Q: What are the target and the starting binder?

A: The target is the head-tail adaptor protein from an unclassified Leifsonia, and the sequence shown may be only one domain of it.
Target sequence: MDATWLRSPEEPTWDRGGQTVYRVRLWARPPEPYTGWNLDDWEVTATAVTEVIAWAEQEAARLRGGRCEVFVQATDHGTLRDGTLAEQVHHIRVYGEPADTAATETVLTFRTE
Starting antibody Fv, heavy chain (HC) then light chain (LC): VH: EVQLVESGGGLVQPGGSLRLSCAASGLTFDLYNMRWVRQAPGKGLEWVSLINYQGDTYYADSVKGRFIISRHNSKNILYLQMNSLRAEDTAVYFCARVGNYFTFDVWGQGTAVTVSA VL: DIQLTQSPSFLSASVGDRVTITCRASQGIDDDLAWYQQKPGRAPKLLIYAADNLASGVPSRFSGSGSGTVFTLTISSLQPEDFATYYCQQDYKGPVTFGQGTKLEIK

A model of the two together, with the target as the first chain:
């Protein structure tokens, strides 16, 4: 982990509102004789990511071999093939890892100029 | 919203074959384990088959060797190939998504299969 | 395989009644039991998961209890839309099995 103090930061767009939308994935082990993982998705709206993480860990603890991932939902605009403007939704992982780990990368994306 | 829609049911003679389809929408299909469940007329529910998101397959003893579950993840379609059909396979067939408590949290409306001479 | 036996198989009741349905497992299944409601010509709908947790969108008059081998589904004040067949289901150990069903009819 590297941290850099910003003496004169560039001015990004800041969200100062109360509620943010998160996606939470909960992973569980299936019963014998089955293998692999089972997952379930949740949409969670909260004022702080720490609340979402606490809830996600609590829910995972109730599951067989439970694991969780937390994503922040980010929205931008894109152009469809027909040229119309469309809203695009992205999910940025901010906590946890995929339980199966196969072919999965942790991507940390920050706003860049 | 998540939706599952079955198709491909019909009337077939004993020994025949039929392929059921389950079209999924409103979910990231390739991350979910999927199941087939059937219900004979006037009877209860019976699990038929499971495919996990990695492609491993499992079958009830009553259909093992005759039925083949598969999935086409890019098309969001679950399949059930039914071969060597018997009268006791007559049922409404449902596809269902498996939730974390290994419950069937989303069901299709079912497709009817009748096996008679 | 784990067998689930429901009692009663048939139940006749009036709107406003309190109704209880029992599911018994042939061996211990911890709290790995679900309840489903099925109306004629329709797919089952999940009501209760993990023995006592209410599924999203299910009215609070439904509740579940039990652990180990004996489980109950309770409807605290029966409504007209509650006339249906109810199934319990376990996946504590494969294969998945269902109870034989309890048909709830209007009196």
Every structure and outcome here is computed: a structure prediction model's rating of the interface decides whether a swap helps, and no laboratory measurement is involved.

Q: Counting residues straight along each chain, take HC aspartate 30 to serine, in the first heavy-chain loop, CDR-H1. What happens?

A: The modelled interface stays level, so the starting design remains the current lead. Neither Asp30 nor Ser30 keeps a steady contact with the target. That probably explains the result: trading a charged side chain for a small polar one matters little where no target residue is in reach.

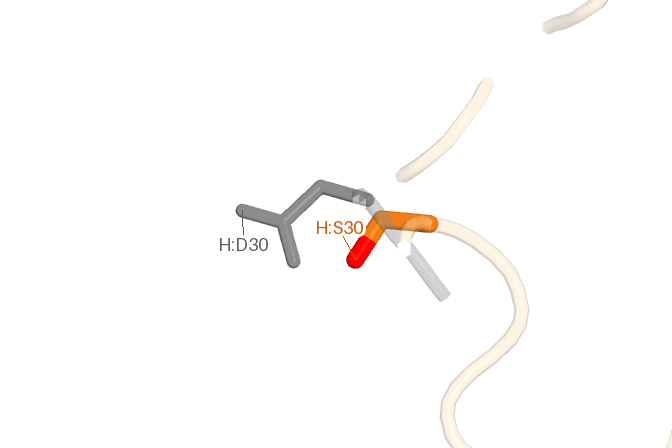
HC aspartate 30 to serine, with the old side chain in gray and the new one in orange; no target residue, which would be blue, is close enough to be drawn. Each close-up shows one of several predicted models, with close polar atoms joined by dashes; the text counts only contacts that most of the models share.

Q: Next is a double variant: HC asparagine 100 to alanine, in CDR-H3, with LC tyrosine 92 to tryptophan, in CDR-L3. How does it fare?

A: There is no real change, and the current lead stays as it was. HC Asn100 hydrogen-bonds to target Asn38 and to the backbone of Leu26, Leu39 and Asp40. Ala100 gives all of that up and only rests against Leu26 and Asp40. Meanwhile LC Trp92 lies on target Arg64, where Tyr92 made only light contact, and its backbone hydrogen-bonds to the same residue. HC Tyr101 also gains a hydrogen bond to target Glu59. These gains may offset the polar contacts lost at 100, but the pair cannot show each swap's share.

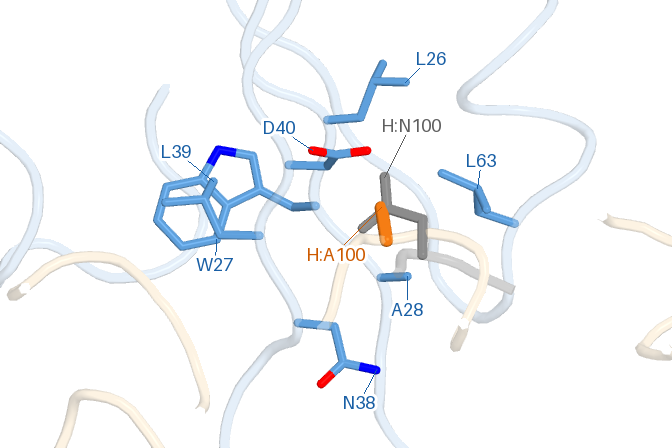
HC asparagine 100 to alanine, beside target residues Leu26, Asn38, Leu39, Asp40 and Leu63.

Q: What about LC tyrosine 92 to arginine, on its own?

A: The modelled interface neither gains nor loses appreciably, and the lead is kept. Tyr92 only grazes target Pro31 and Arg64. Arg92 places a positive charge near Arg64, which is also positive. Like charges repel, so this is hardly an attractive match, yet the position seems too marginal for it to count.

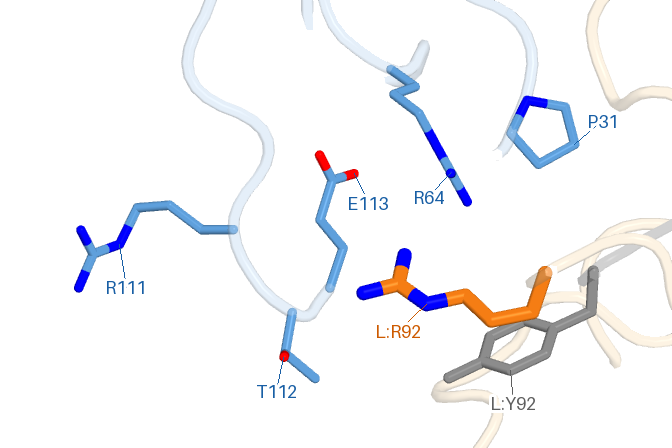
LC tyrosine 92 to arginine, with target residues Pro31, Arg64, Arg111, Thr112 and Glu113 drawn.

Q: Now two swaps in CDR-H2: HC leucine 50 to asparagine and HC asparagine 52 to histidine?

A: This variant ranks about even with the current lead, which stays. Leu50 lies against target Tyr34, while Asn50 scarcely reaches it. At 52, histidine keeps the hydrogen bond to the backbone of Thr35 that asparagine makes, and adds contact with Pro30 and Tyr34. One plausible reading is that the contact gained at 52 makes up for the greasy contact lost at 50.

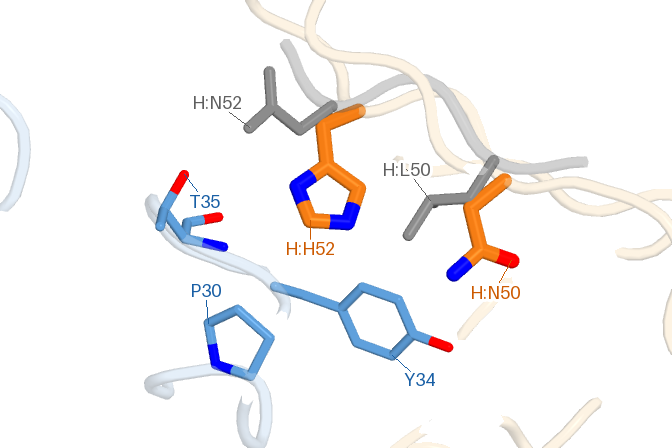
HC leucine 50 to asparagine and asparagine 52 to histidine, near target residues Pro30, Tyr34 and Thr35.

Q: And LC asparagine 53 to isoleucine, in CDR-L2?

A: The result is a tie, so Asn53 stays in the lead. Asn53 hydrogen-bonds to target Arg62. Isoleucine has a purely hydrocarbon side chain that cannot do so, and it finds no steady contact of its own. That the modelled interface holds anyway suggests this single bond at the edge contributes little.

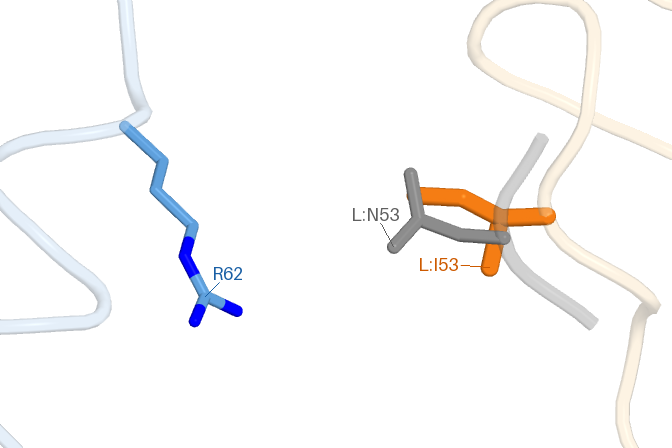
LC asparagine 53 to isoleucine, near target residue Arg62.

Q: Return to CDR-H2 for HC asparagine 52 to phenylalanine, alone. What does that do?

A: The modelled interface improves, and Phe52 is carried forward in the new current lead. The swap gives up Asn52's hydrogen bond to the backbone of Thr35, and HC Tyr58 loses its own hydrogen bonds to Thr35. HC Phe102 also leaves Ala28. In return, Phe52 settles on target Pro30 and Tyr34. A large nonpolar ring likely suits that proline and tyrosine better than a small polar side chain does. His52 touches the same two residues without a gain, but it was tried alongside the change at 50, so the comparison is not clean.

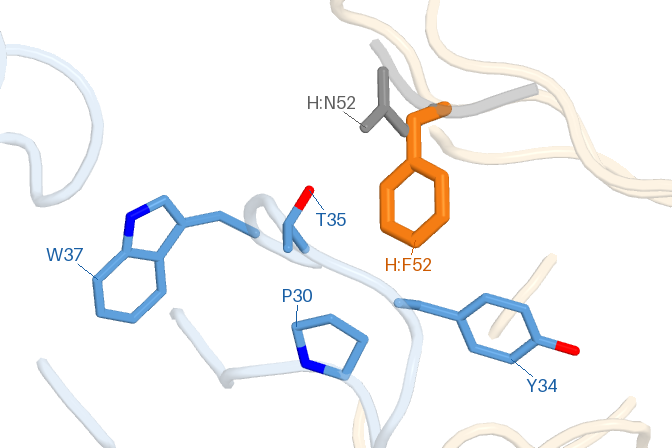
HC asparagine 52 to phenylalanine, with target residues Pro30, Tyr34, Thr35 and Trp37.

Q: On that lead, try HC tyrosine 32 to histidine, in CDR-H1, with HC asparagine 100 to tyrosine, in CDR-H3?

A: The modelled interface is about unchanged, and neither swap is kept. His32 touches target Leu39 more lightly than Tyr32 does. Tyr100 loses asparagine's hydrogen bonds to Asn38 and to the backbone of Leu26, but it lies against Leu26, Asp40, Trp42 and Leu63 and hydrogen-bonds to Glu59. HC Asp56 also gains a hydrogen bond to Thr35. The broad contact of the tyrosine ring may compensate for the lost polar bonds.

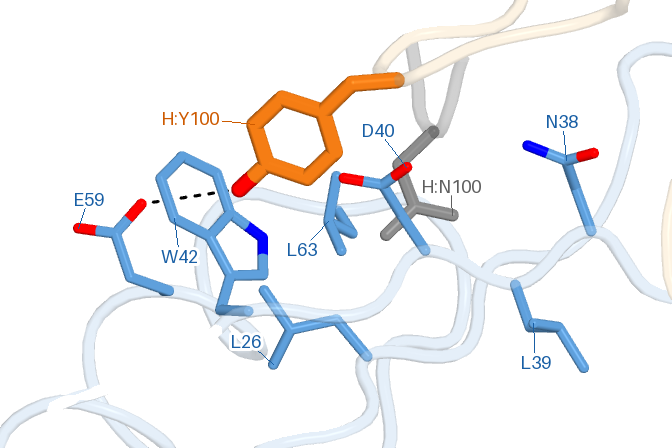
HC asparagine 100 to tyrosine, among target residues Leu26, Asn38, Asp40, Trp42, Glu59 and Leu63.

Q: How about HC tyrosine 58 to asparagine, in CDR-H2, with HC phenylalanine 102 to glutamate, in CDR-H3?

A: The modelled interface deteriorates, so both swaps are dropped. Asn58 still rests on target Tyr34, as Tyr58 does. Phe102 lies against Pro30, Pro31 and Tyr34, whereas Glu102 keeps only Pro31 and adds a hydrogen bond to Asn38. Nearby, HC Gly99 and Asn100 lose their hydrogen bonds to Asn38, although the backbone of Asn100 gains one to Asp40. A charged side chain is probably a poor replacement for an aromatic ring beside two prolines, but with two swaps made together the blame cannot be assigned.

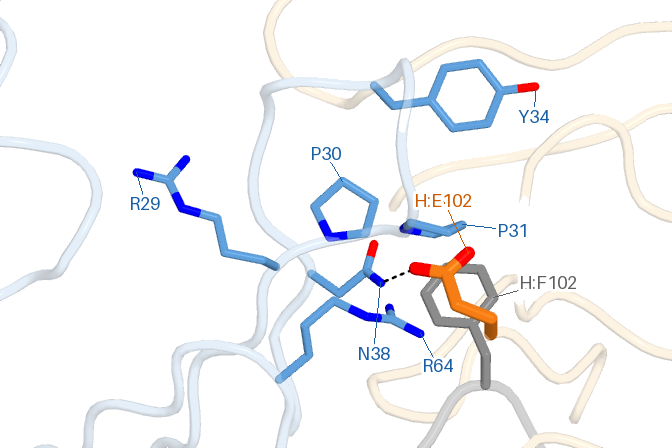
HC phenylalanine 102 to glutamate, with target residues Arg29, Pro30, Pro31, Tyr34, Asn38 and Arg64.

Q: And HC tyrosine 32 to serine together with HC phenylalanine 102 to tyrosine?

A: The modelled interface improves. Ser32 and Tyr102 both join Phe52 in the new current lead. Ser32 drops the contact with target Leu39 and makes no steady one. Tyr102 touches Ala28, Arg29, Pro30, Pro31 and Asn38, and hydrogen-bonds to the backbone of Ala28 and Asn38. Elsewhere, HC Arg97 forms a salt bridge with Asp40, the backbone of HC Asn100 also hydrogen-bonds to Asp40, and HC Asp56 hydrogen-bonds to Thr35. Tyrosine's mix of ring and hydroxyl could suit this partly greasy, partly polar patch, but this pair does not show which swap matters.

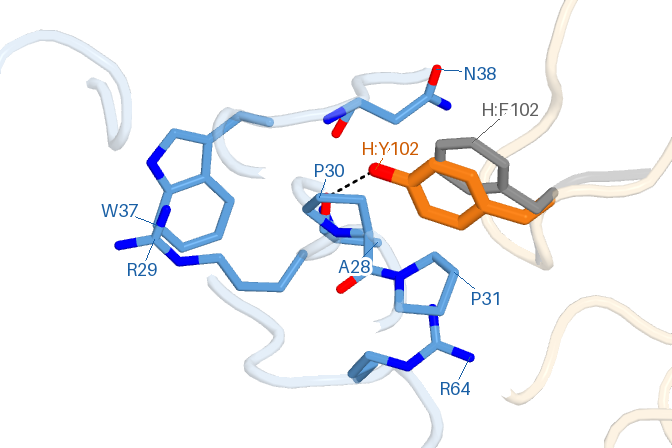
HC phenylalanine 102 to tyrosine, beside target residues Ala28, Arg29, Pro30, Pro31 and Asn38.

Q: What does HC glutamine 54 to glutamate do, in CDR-H2?

A: Very little: the modelled interface stays level and Gln54 remains. Glutamine lightly touches target Gly36, Trp37 and Asp100. Glutamate keeps the first two and loses Asp100, as might be expected when two negative charges would meet. HC Asp56 also loses its hydrogen bond to Thr35, without a noticeable cost.

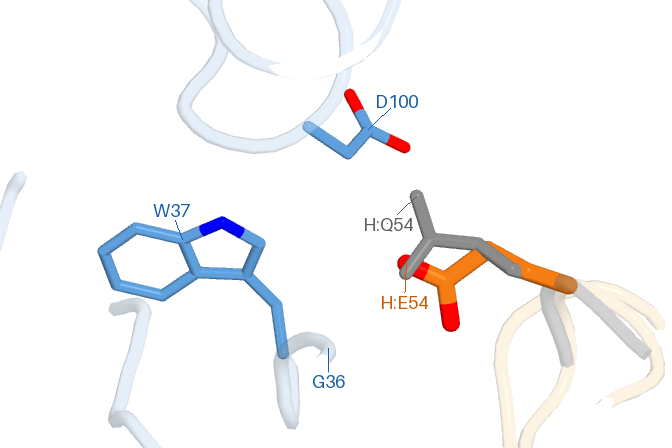
HC glutamine 54 to glutamate, near target residues Gly36, Trp37 and Asp100.

Q: Suppose the same HC glutamine 54 to glutamate comes with HC aspartate 56 to asparagine?

A: This variant also matches the current lead without passing it, so nothing changes. Here Glu54 rests on target Gly36 and hydrogen-bonds to the backbone of Trp37. Asn56 hydrogen-bonds to Thr35 through both its side chain and its backbone, where Asp56 bonds only to the side chain. Against that, HC Tyr53 loses its contact with Asp100. Asparagine is polar but uncharged, and apparently a negative charge at 56 is not essential for meeting Thr35.

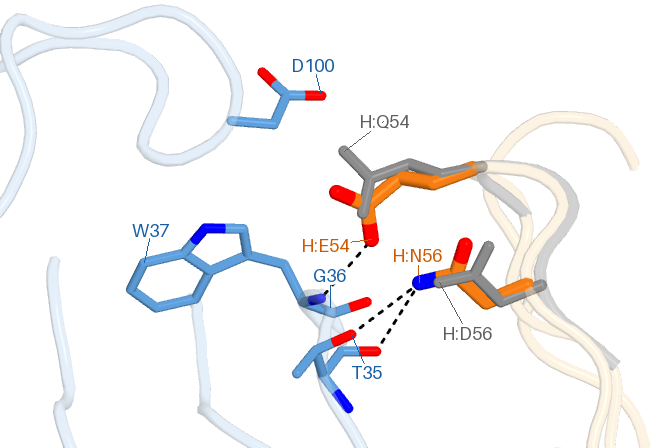
HC glutamine 54 to glutamate and aspartate 56 to asparagine, with target residues Thr35, Gly36, Trp37 and Asp100.

Q: Next, HC tyrosine 102 to tryptophan with LC tyrosine 92 to leucine?

A: The two designs come out even, and the lead keeps both tyrosines. Trp102 covers everything Tyr102 touches and adds Trp37, but it trades the hydrogen bonds to the backbone of Ala28 and Asn38 for one to the backbone of Arg29. Leu92 lies against Arg64. HC Tyr101 gains contact with Arg62, while HC Phe52 loses Pro30, HC Asp56 loses its bond to Thr35 and LC Asn53 loses its bond to Arg62. The larger ring's extra contact is perhaps cancelled by these losses.

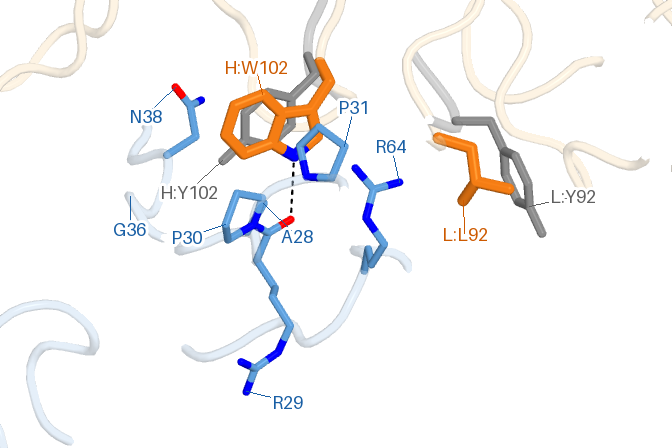
HC tyrosine 102 to tryptophan and LC tyrosine 92 to leucine, near target residues Ala28, Arg29, Pro30, Pro31, Asn38 and Arg64.

Q: What if HC tyrosine 102 goes back to phenylalanine, alone, with Ser32 and Phe52 in place?

A: The modelled interface is again much the same, and Tyr102 stays. Phe102 has no hydroxyl, so the hydrogen bonds to Ala28 and Asn38 go, yet it still lies on Pro30 and Pro31 and regains Tyr34. LC Asp91 loses its contact with Pro31. The aromatic ring seems to matter more here than the hydroxyl. This variant is also the earlier Phe52 lead plus Ser32 alone, which hints that Ser32 accounts for much of the previous gain, though its contacts do not explain how.

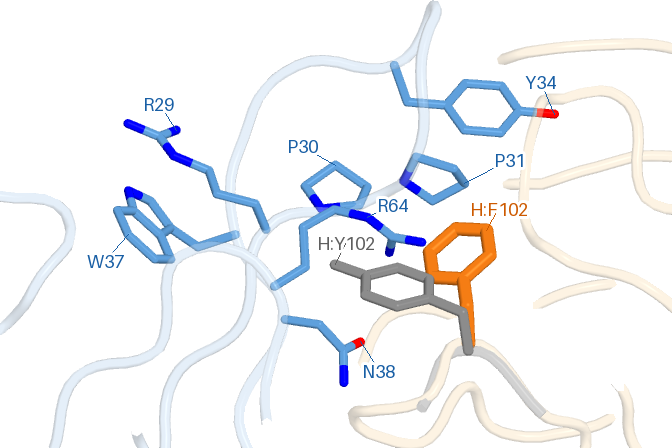
HC tyrosine 102 to phenylalanine, with target residues Arg29, Pro30, Pro31, Tyr34 and Asn38.

Q: And HC phenylalanine 52 to aspartate?

A: The modelled interface deteriorates greatly, and Phe52 is retained. Asp52 leaves target Pro30 and Tyr34 and lies near Gly36 instead. HC Thr28, Asn33 and Tyr53 pick up new contacts, but HC Val98 and Asn100 lose their hydrogen bonds to Asn38, and Tyr102 loses its bond to Ala28. A small charged side chain likely cannot replace a nonpolar ring against proline and tyrosine.

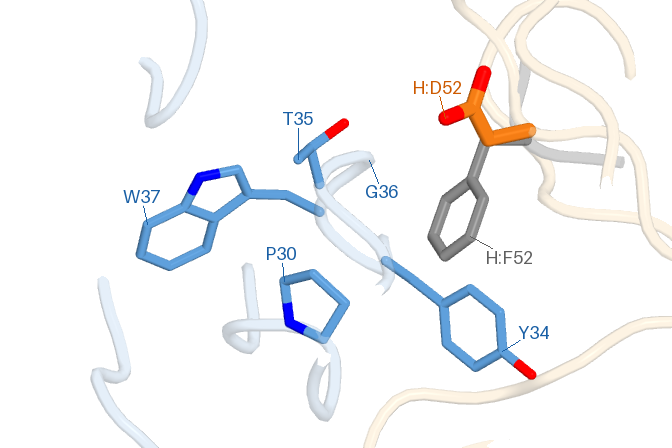
HC phenylalanine 52 to aspartate, among target residues Pro30, Tyr34, Thr35, Gly36 and Trp37.

Q: How does HC asparagine 100 to histidine fare with LC asparagine 53 to aspartate?

A: It holds level, and the current lead is unchanged. His100 hydrogen-bonds to target Asp40 and touches Trp42 and Leu63, but gives up asparagine's bonds to Asn38 and Leu26. LC Asp53 turns a hydrogen bond with Arg62 into a salt bridge, a natural pairing of opposite charges. On the other side of the ledger, HC Arg97 loses its salt bridge with Asp40 and HC Val98 its bond to Asn38. The gains and losses may roughly balance.

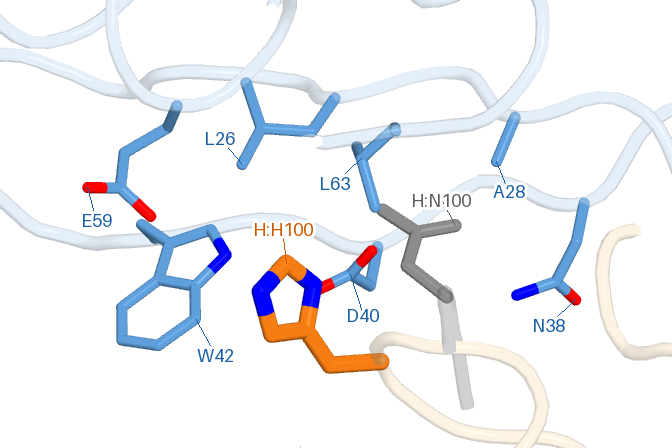
HC asparagine 100 to histidine, with target residues Leu26, Asn38, Asp40, Trp42, Glu59 and Leu63.

Q: Finally, HC tyrosine 53 to glycine with HC aspartate 56 to glycine, both in CDR-H2?

A: The modelled interface deteriorates greatly, and both original residues stay. Tyr53 lies against target Leu39 and Asp100 and hydrogen-bonds to Asp100, while Asp56 hydrogen-bonds to Thr35. Glycine has no side chain to do either job, and neither position keeps a steady contact. The hydrogen bonds from HC Val98, Gly99 and Asn100 to Asn38 vanish too. The loss belongs to the pair, not to either swap alone.

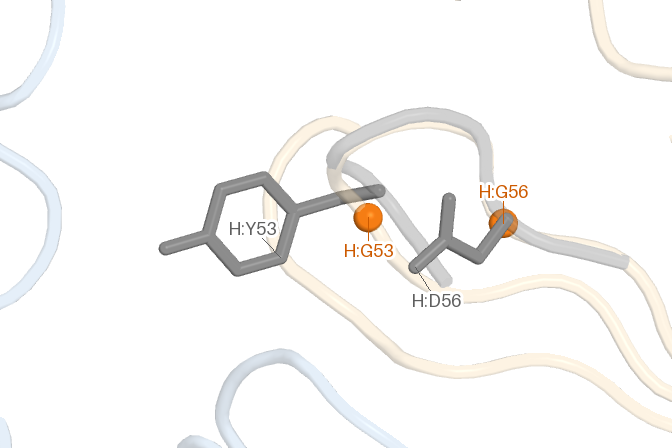
HC tyrosine 53 to glycine and aspartate 56 to glycine, with the old binder laid onto the new pose; no target residue is close enough to be drawn.

Q: Which design leads at the end?

A: It is the one carrying three HC swaps: asparagine 52 to phenylalanine, tyrosine 32 to serine and phenylalanine 102 to tyrosine. Its modelled interface is far better than the starting design's, though the prediction is only moderately confident.
Final sequence, HC then LC: VH: EVQLVESGGGLVQPGGSLRLSCAASGLTFDLSNMRWVRQAPGKGLEWVSLIFYQGDTYYADSVKGRFIISRHNSKNILYLQMNSLRAEDTAVYFCARVGNYYTFDVWGQGTAVTVSA VL: DIQLTQSPSFLSASVGDRVTITCRASQGIDDDLAWYQQKPGRAPKLLIYAADNLASGVPSRFSGSGSGTVFTLTISSLQPEDFATYYCQQDYKGPVTFGQGTKLEIK

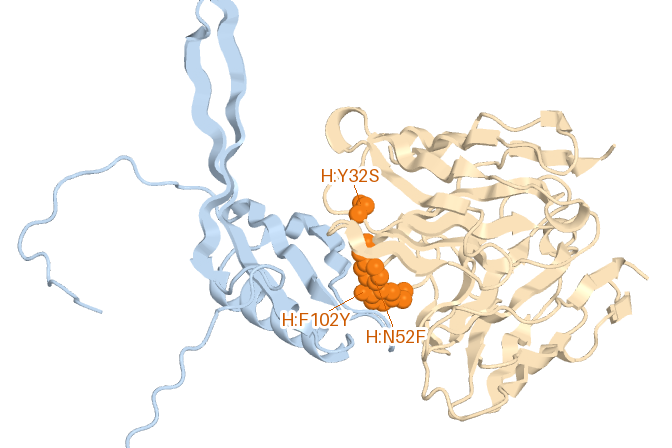
The whole final complex, with the target in pale blue, the binder in pale orange and the side chains that differ from the start as orange spheres.

Q: What, then, does this target want from a binder?

A: The predictions favor a heavy chain that covers target Pro30, Pro31 and Tyr34 with aromatic rings. At HC 52, phenylalanine is preferred over asparagine, and aspartate is the residue to avoid. At HC 102, phenylalanine, tyrosine and tryptophan perform alike, though tryptophan was tried only with a light-chain swap. Glutamate there is suspect, but it was tested only alongside a change at 58.

At HC 53 and 56, the advice is to keep side chains that can reach Leu39, Asp100 and Thr35, and not to strip both to glycine. Asparagine is tolerated at 56, at least with Glu54. At HC 32, small serine looks favorable, for reasons the contacts leave open.

Other positions are forgiving. HC 100 accepts alanine, tyrosine or histidine, each tried with a partner swap, despite asparagine's many bonds. HC 30 and 54 and LC 53 and 92 also tolerate change, so contacts there are weak guides to the outcome. The hydrogen bonds from HC Val98 and Gly99 to Asn38, and the salt bridge from LC Asp32 to Arg64, were never tested directly, so their worth remains open.